Fitting a nanobody to a helical face of a Rhodobacterales monooxygenase

An isoleucine set among glutamates marked the helical site on the target, an antibiotic biosynthesis monooxygenase from Rhodobacterales. The binder was a nanobody. All structures and outcomes here were computed, and none was measured in a laboratory.

The target sequence: MTDKKIHLNGYMDAPPDKFEEVNIAVQEHIALTRAEEGCISFEVTPCPNVKGRFLVAEIFQNRAAFDQHQIRTGQSEWAKITKGMPRTYEITEEA

The starting nanobody: DVQLQASGGGSVQAGGSLRLSCVASQNNLDDYVLGWYRQVPGSQRERVALIFKDSTAYAGSVEGRFTISRDNAKNSIYLQMNNLKPEDSAVYYCRAVAAREYWGQGTQVTVSS

The predicted pose of the binder on its target:
Amino acid sequence: MTDKKIHLNGYMDAPPDKFEEVNIAVQEHIALTRAEEGCISFEVTPCPNVKGRFLVAEIFQNRAAFDQHQIRTGQSEWAKITKGMPRTYEITEEA
Amino acid sequence: DVQLQASGGGSVQAGGSLRLSCVASQNNLDDYVLGWYRQVPGSQRERVALIFKDSTAYAGSVEGRFTISRDNAKNSIYLQMNNLKPEDSAVYYCRAVAAREYWGQGTQVTVSS
């Protein structure tokens, strides 16, 4: 059974006093996410033009994989470290 | 799988120092996000220090007093703890994360006033 792929694109802003911690912690978040079944691609990179901003681009095989990722992320060290940091995300389905 | 074996805890008076060690069963520790965490009974586990390659970060409560380091030749992660305070008393756990996360068994640190 095939489902539409799910894309998430956007950014998260870390405060200056948390940037180094987030920059290290994001590496574990990336590694754990890429190991999830149904993760097609997962990129989080510091924005070159906006201090403290991390650009986020995600592709998951289907809604179920994306939902499982959201559940795992909500229980993760990443969620604890980044709690309260503002996010601007757009989630779309492929045709 | 990575197995992590923590040691070096013990009892010390306030102002003292301890060095925690964590030996990993895998080499290539540069590929892992490594860290030390601590927990007192009834509380959530608290992040103390992180290291990834040449970058480090610390909890505000330990910055300037604790130093995380990695020795790739010995497959070991360390936490040098100086100027210890009673509020540093906890079980300390090492952690390694790549495709999976792995935890050490913990080592008790008790700081008496």

Numbering ran sequentially along each chain, without an antibody scheme. From the binder's CDR2, Leu50 and Ser55 rested on that isoleucine, target Ile24. Binder Arg47, in the framework, formed a salt bridge with target Glu21, and Arg95, in CDR3, formed one with target Glu28. Binder Val33, in CDR1, lay against target Gln27 and Glu28.

Trial 1 put isoleucine in place of Phe52 and histidine in place of Ser55, CDR2 residues that touched target Gln27 and Ile24, respectively. Predicted affinity decreased sharply from that of the starting design. The variant could not be placed reliably on the target, so its contacts were unknown. Losing the flat aromatic ring may have mattered, but the two substitutions could not be separated.

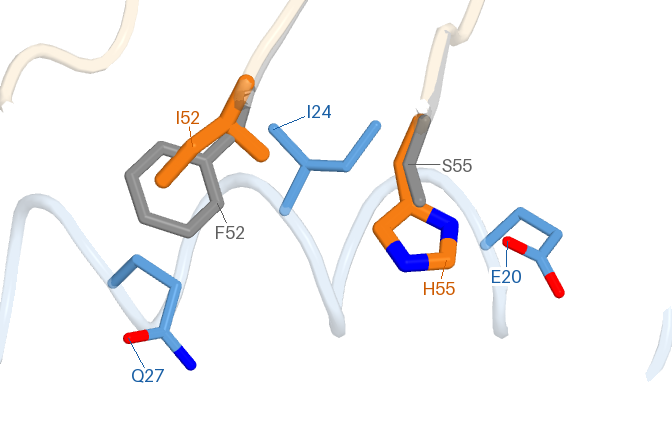
Isoleucine in place of Phe52 and histidine in place of Ser55, laid onto the earlier pose near target Glu20, Ile24 and Gln27, with old side chains gray, new ones orange and target residues blue. Dashes in these pictures mark polar contacts in a single prediction; the text counts only contacts that most of the models share.

Trial 2 placed arginine in place of Ala57, which sat against target Glu21, and asparagine in place of Arg95, which paired with target Glu28 and touched Glu77. The variant was expected to be a much weaker binder. No trustworthy pose emerged. Crowding at position 57 was one possible cause, though either substitution could have been responsible.

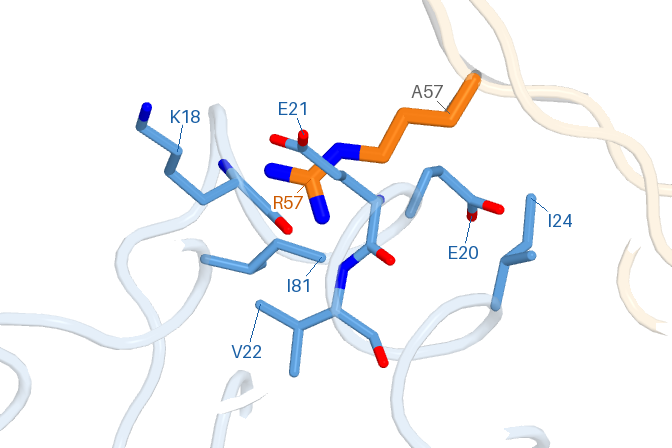
Arginine in place of Ala57, laid onto the earlier pose among target Lys18, Glu20, Glu21, Val22, Ile24 and Ile81.

Trial 3 had proline in place of Leu50, which lay against target Ile24. Predicted affinity increased, and this design became the running best. Proline kept the contact with Ile24, while binder Arg47 gained a hydrogen bond to the backbone of target Glu21. The compact, nonpolar ring may have suited the isoleucine while stiffening the start of CDR2.

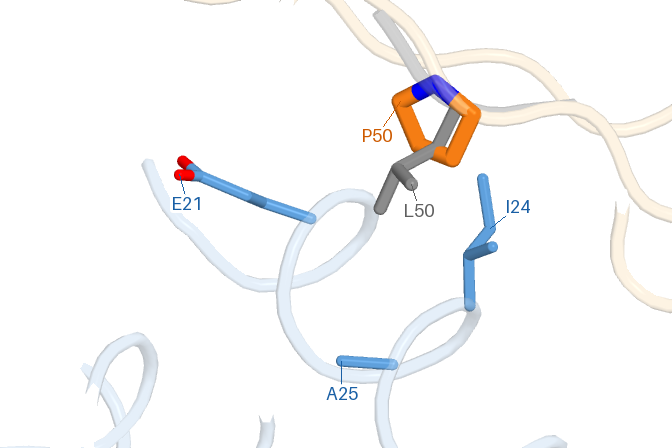
Proline in place of Leu50, beside target Glu21, Ile24 and Ala25.

Trial 4 added lysine in place of Ser55, which touched target Ile24, and phenylalanine in place of Arg95, the salt-bridge partner of target Glu28. Predicted binding was stronger, and both substitutions joined Pro50 in the running best. Lys55 still rested on Ile24, whereas Phe95 only grazed Glu28. Binder Arg47 gave up its backbone hydrogen bond and took over the pairing with Glu28. Framework Tyr37 gained a hydrogen bond to target Glu77, and binder Val33 reached target Ile24. Lysine plausibly suited a hydrophobic spot with acidic surroundings, having a hydrocarbon stem and a positive tip, but the gain belonged to the pair.

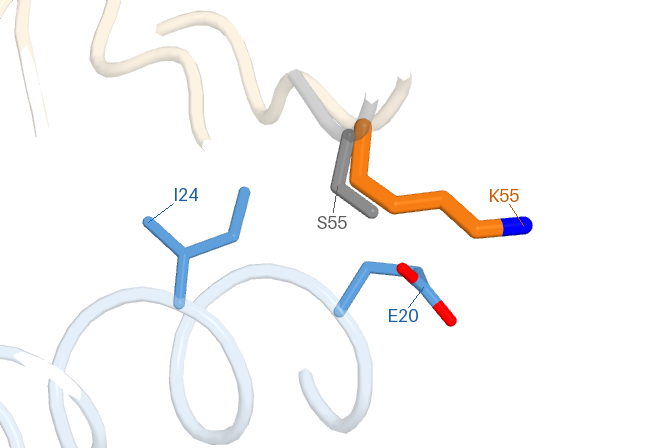
Lysine in place of Ser55, near target Glu20 and Ile24.

In trial 5, methionine stood in place of Phe52, whose ring by then covered target Ile24 and Gln27. The substitution was predicted to be very harmful, and it left no dependable pose. A flexible chain apparently could not replace the broad, rigid ring, a reading that also fitted the isoleucine of trial 1.

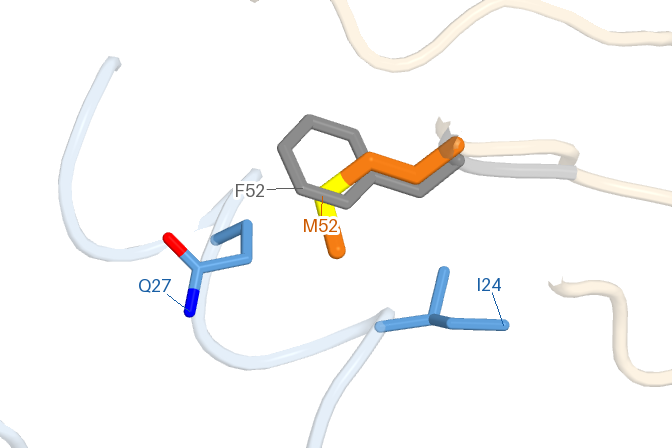
Methionine in place of Phe52, with target Ile24 and Gln27.

Trial 6 changed CDR3, with asparagine in place of Val97 and threonine in place of Ala98. The valine nestled against target Glu28 and Leu32, and the alanine skimmed target Ala31 and Leu32. Predicted affinity was far lower. Asn97 made a hydrogen bond to Glu28 but no longer pressed against Leu32, Thr98 made only faint contacts, and binder Val33 came away from target Gln27. Lost hydrophobic contact at 97 or added bulk at 98 may have outweighed the new hydrogen bond.

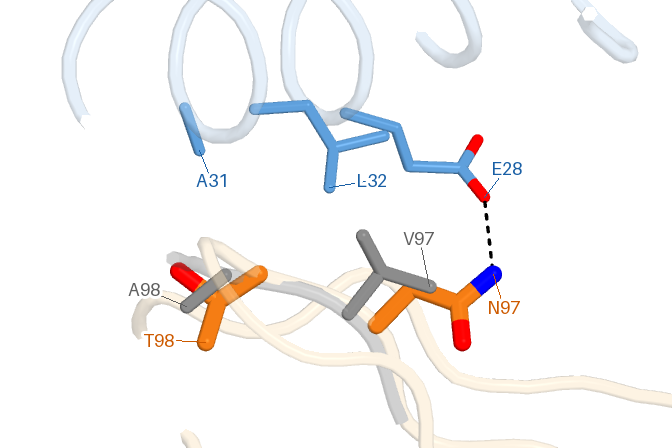
Asparagine in place of Val97 and threonine in place of Ala98, near target Glu28, Ala31 and Leu32.

Trial 7 combined isoleucine in place of Thr56, which brushed target Glu20 and Ile24, with tryptophan in place of Phe95, which brushed target Glu28. Predicted binding was weaker. Ile56 remained peripheral, Trp95 settled against Glu28, and binder Lys55 reached target Glu20. However, binder Tyr37 lost its hydrogen bond to target Glu77, and Val33 left target Ile24. The larger ring may have nudged the interface out of register, although neither substitution was tested alone.

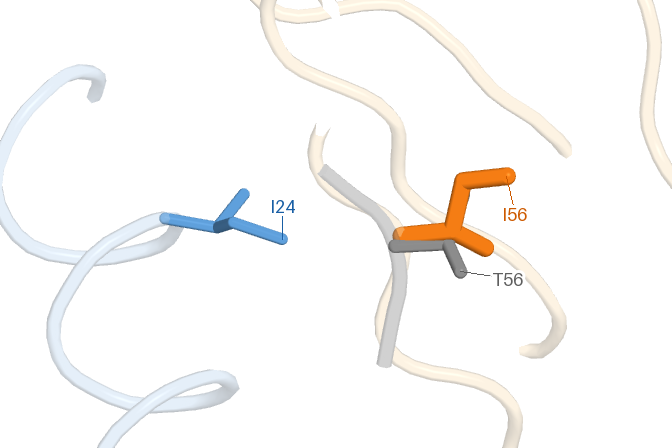
Isoleucine in place of Thr56, beside target Ile24.

Trial 8 put valine in place of Ala98, which lay just within reach of target Ala31 and Leu32. Predicted affinity decreased greatly, and the binder's position became uncertain. Although the alanine made little contact, its location or the shape of the loop probably left no room for a branched side chain.

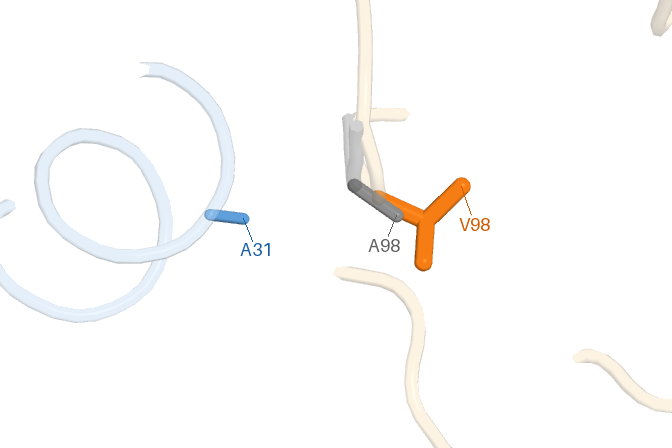
Valine in place of Ala98, next to target Ala31.

Trial 9 used glycine in place of Glu101, a CDR3 residue resting on target Leu32. This design was expected to be a far weaker binder. Gly101 scarcely reached the leucine, but the lost contact need not have been the cause. Glycine also frees the backbone, and it may have loosened the loop.

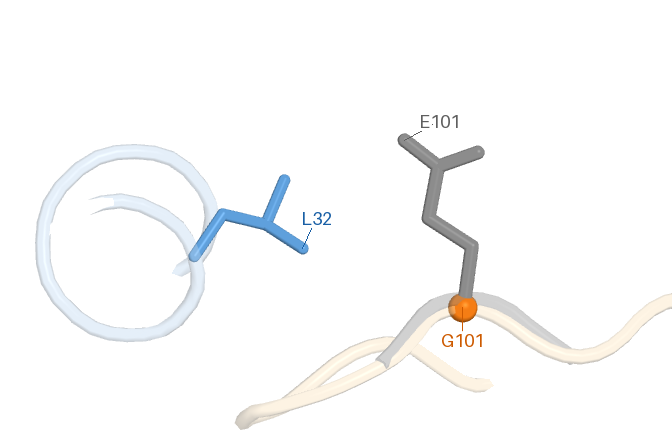
Glycine in place of Glu101, with target Leu32.

In trial 10, serine went in place of Arg100, which only grazed target Leu32. The substitution was predicted to be harmless but offered no clear gain, so the running best stayed as it was. Serine grazed the same leucine, and binder Lys55 picked up contact with target Glu20. The arginine's length and charge seemed to contribute little.

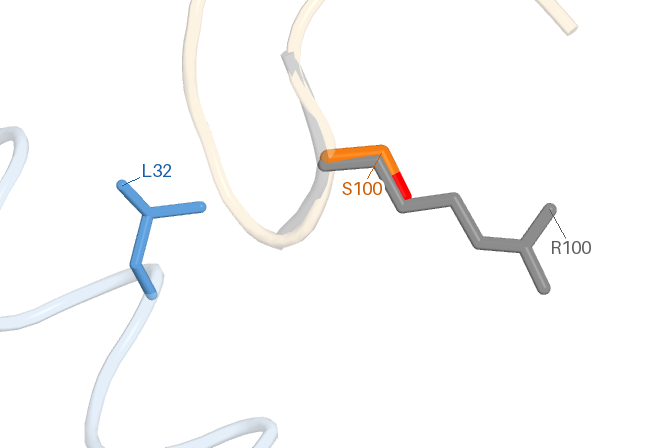
Serine in place of Arg100, near target Leu32.

Trial 11 introduced phenylalanine in place of Val97, which fitted against target Glu28 and Leu32. Predicted binding was much weaker, with no reliable pose to inspect. Taken with the asparagine of trial 6, this suggested that the position needed a side chain both nonpolar and compact.

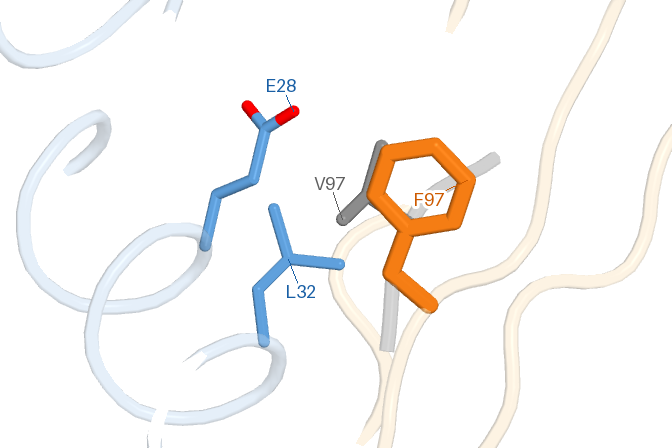
Phenylalanine in place of Val97, beside target Glu28 and Leu32.

Trial 12 had methionine in place of Ala98, at the fringe of target Ala31 and Leu32. Predicted affinity was much lower. Methionine touched those residues just as lightly, and binder Glu101 slipped off Leu32. These small shifts hardly explained the drop, but the results with threonine, valine and methionine all pointed to a size limit.

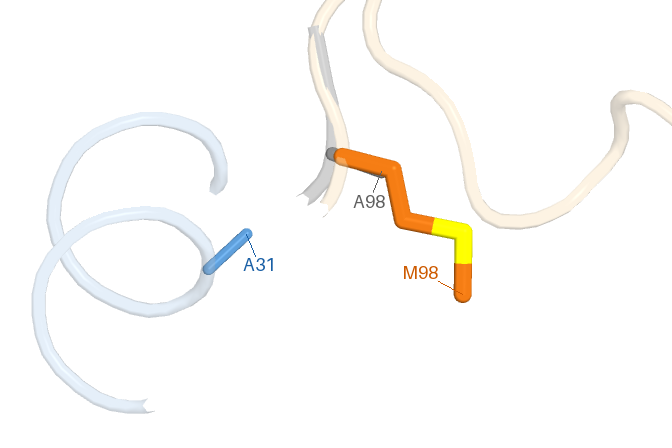
Methionine in place of Ala98, next to target Ala31.

Trial 13 put glycine in place of Ala57, the CDR2 residue lying against target Glu21. This was predicted to be very harmful. Glycine made only glancing contact with target Glu21 and Ile24. The alanine's methyl group probably filled a small space, steadied the backbone, or did both.

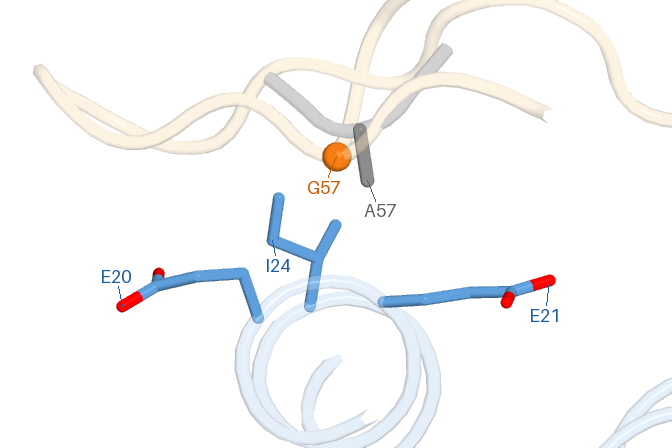
Glycine in place of Ala57, among target Glu20, Glu21 and Ile24.

Trial 14 used threonine in place of Glu101, which leaned on target Leu32. Predicted affinity was essentially unchanged, and the substitution was not carried forward. Threonine hardly met the leucine, and binder Val33 lost contact with target Ile24, so neither contact appeared essential. Since glycine had also withdrawn from Leu32, its cost more likely came from backbone flexibility.

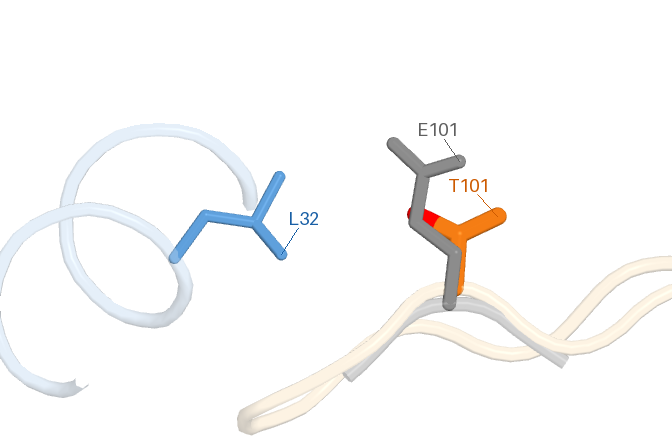
Threonine in place of Glu101, with target Leu32.

In trial 15, lysine stood in place of Arg100, a marginal neighbor of target Leu32. Predicted binding stayed about the same, and the running best was kept. Lysine made an equally faint contact, which, like the serine result, suggested a tolerant position.

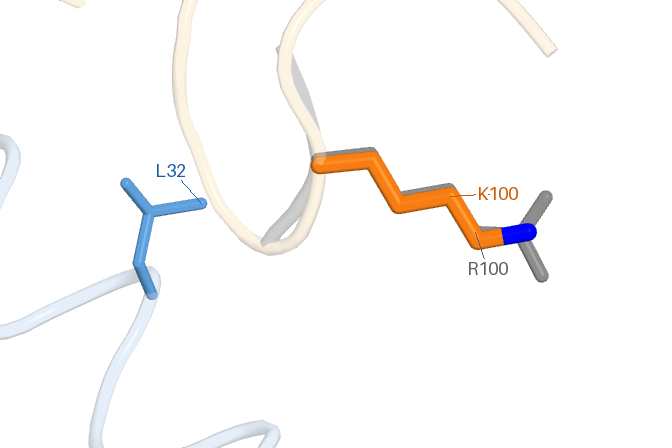
Lysine in place of Arg100, near target Leu32.

Trial 16 paired aspartate in place of Ala57, which touched target Glu21, with phenylalanine in place of Arg100, which skimmed target Leu32. Predicted affinity decreased steeply, and no convincing pose was found. Aspartate was the likelier cause, since it would bring negative charge beside a glutamate at an already sensitive position, but an effect of the phenylalanine could not be excluded.

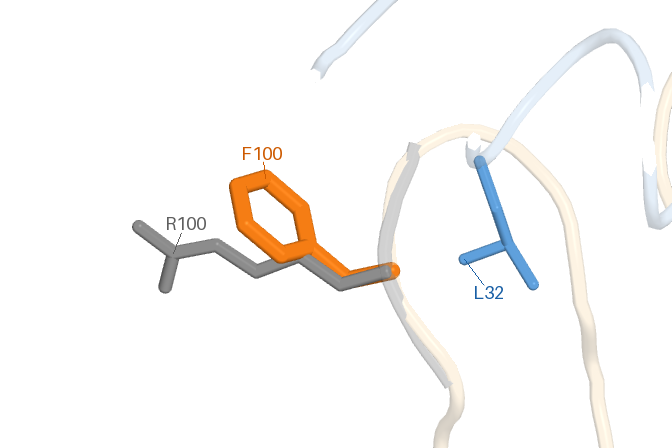
Phenylalanine in place of Arg100, laid onto the earlier pose near target Leu32.

The overall best was the design from trial 4, with proline in place of Leu50, lysine in place of Ser55 and phenylalanine in place of Arg95. Its interface was predicted with confidence, and it was expected to be a much stronger binder than the starting nanobody.

The final sequence: DVQLQASGGGSVQAGGSLRLSCVASQNNLDDYVLGWYRQVPGSQRERVAPIFKDKTAYAGSVEGRFTISRDNAKNSIYLQMNNLKPEDSAVYYCFAVAAREYWGQGTQVTVSS

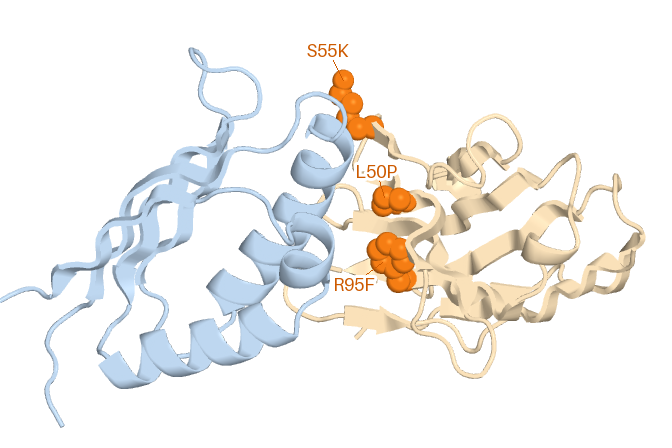
The final complex, with the target pale blue, the binder pale orange and the side chains that differ from the start as orange spheres.

The predictions favored a binder that surrounded target Ile24 with nonpolar surface, supplied by Val33, Pro50, the aromatic ring of Phe52 and probably the stem of Lys55. They also favored polar partners for the target's acids, with framework Arg47 pairing with Glu28 and Tyr37 hydrogen bonding to Glu77, an arrangement that appeared when Lys55 and Phe95 arrived together. Elsewhere they preferred small side chains: alanine at binder positions 57 and 98, and valine at 97 against target Glu28 and Leu32. Binder position 100 accepted serine or lysine, and 101 accepted threonine. The predictions weighed against removing the ring at 52, adding bulk at 97 or 98, and placing glycine at 57 or 101. Less certainly, because they came from paired substitutions, they also disfavored a charge at 57, a polar residue at 97 and tryptophan at 95.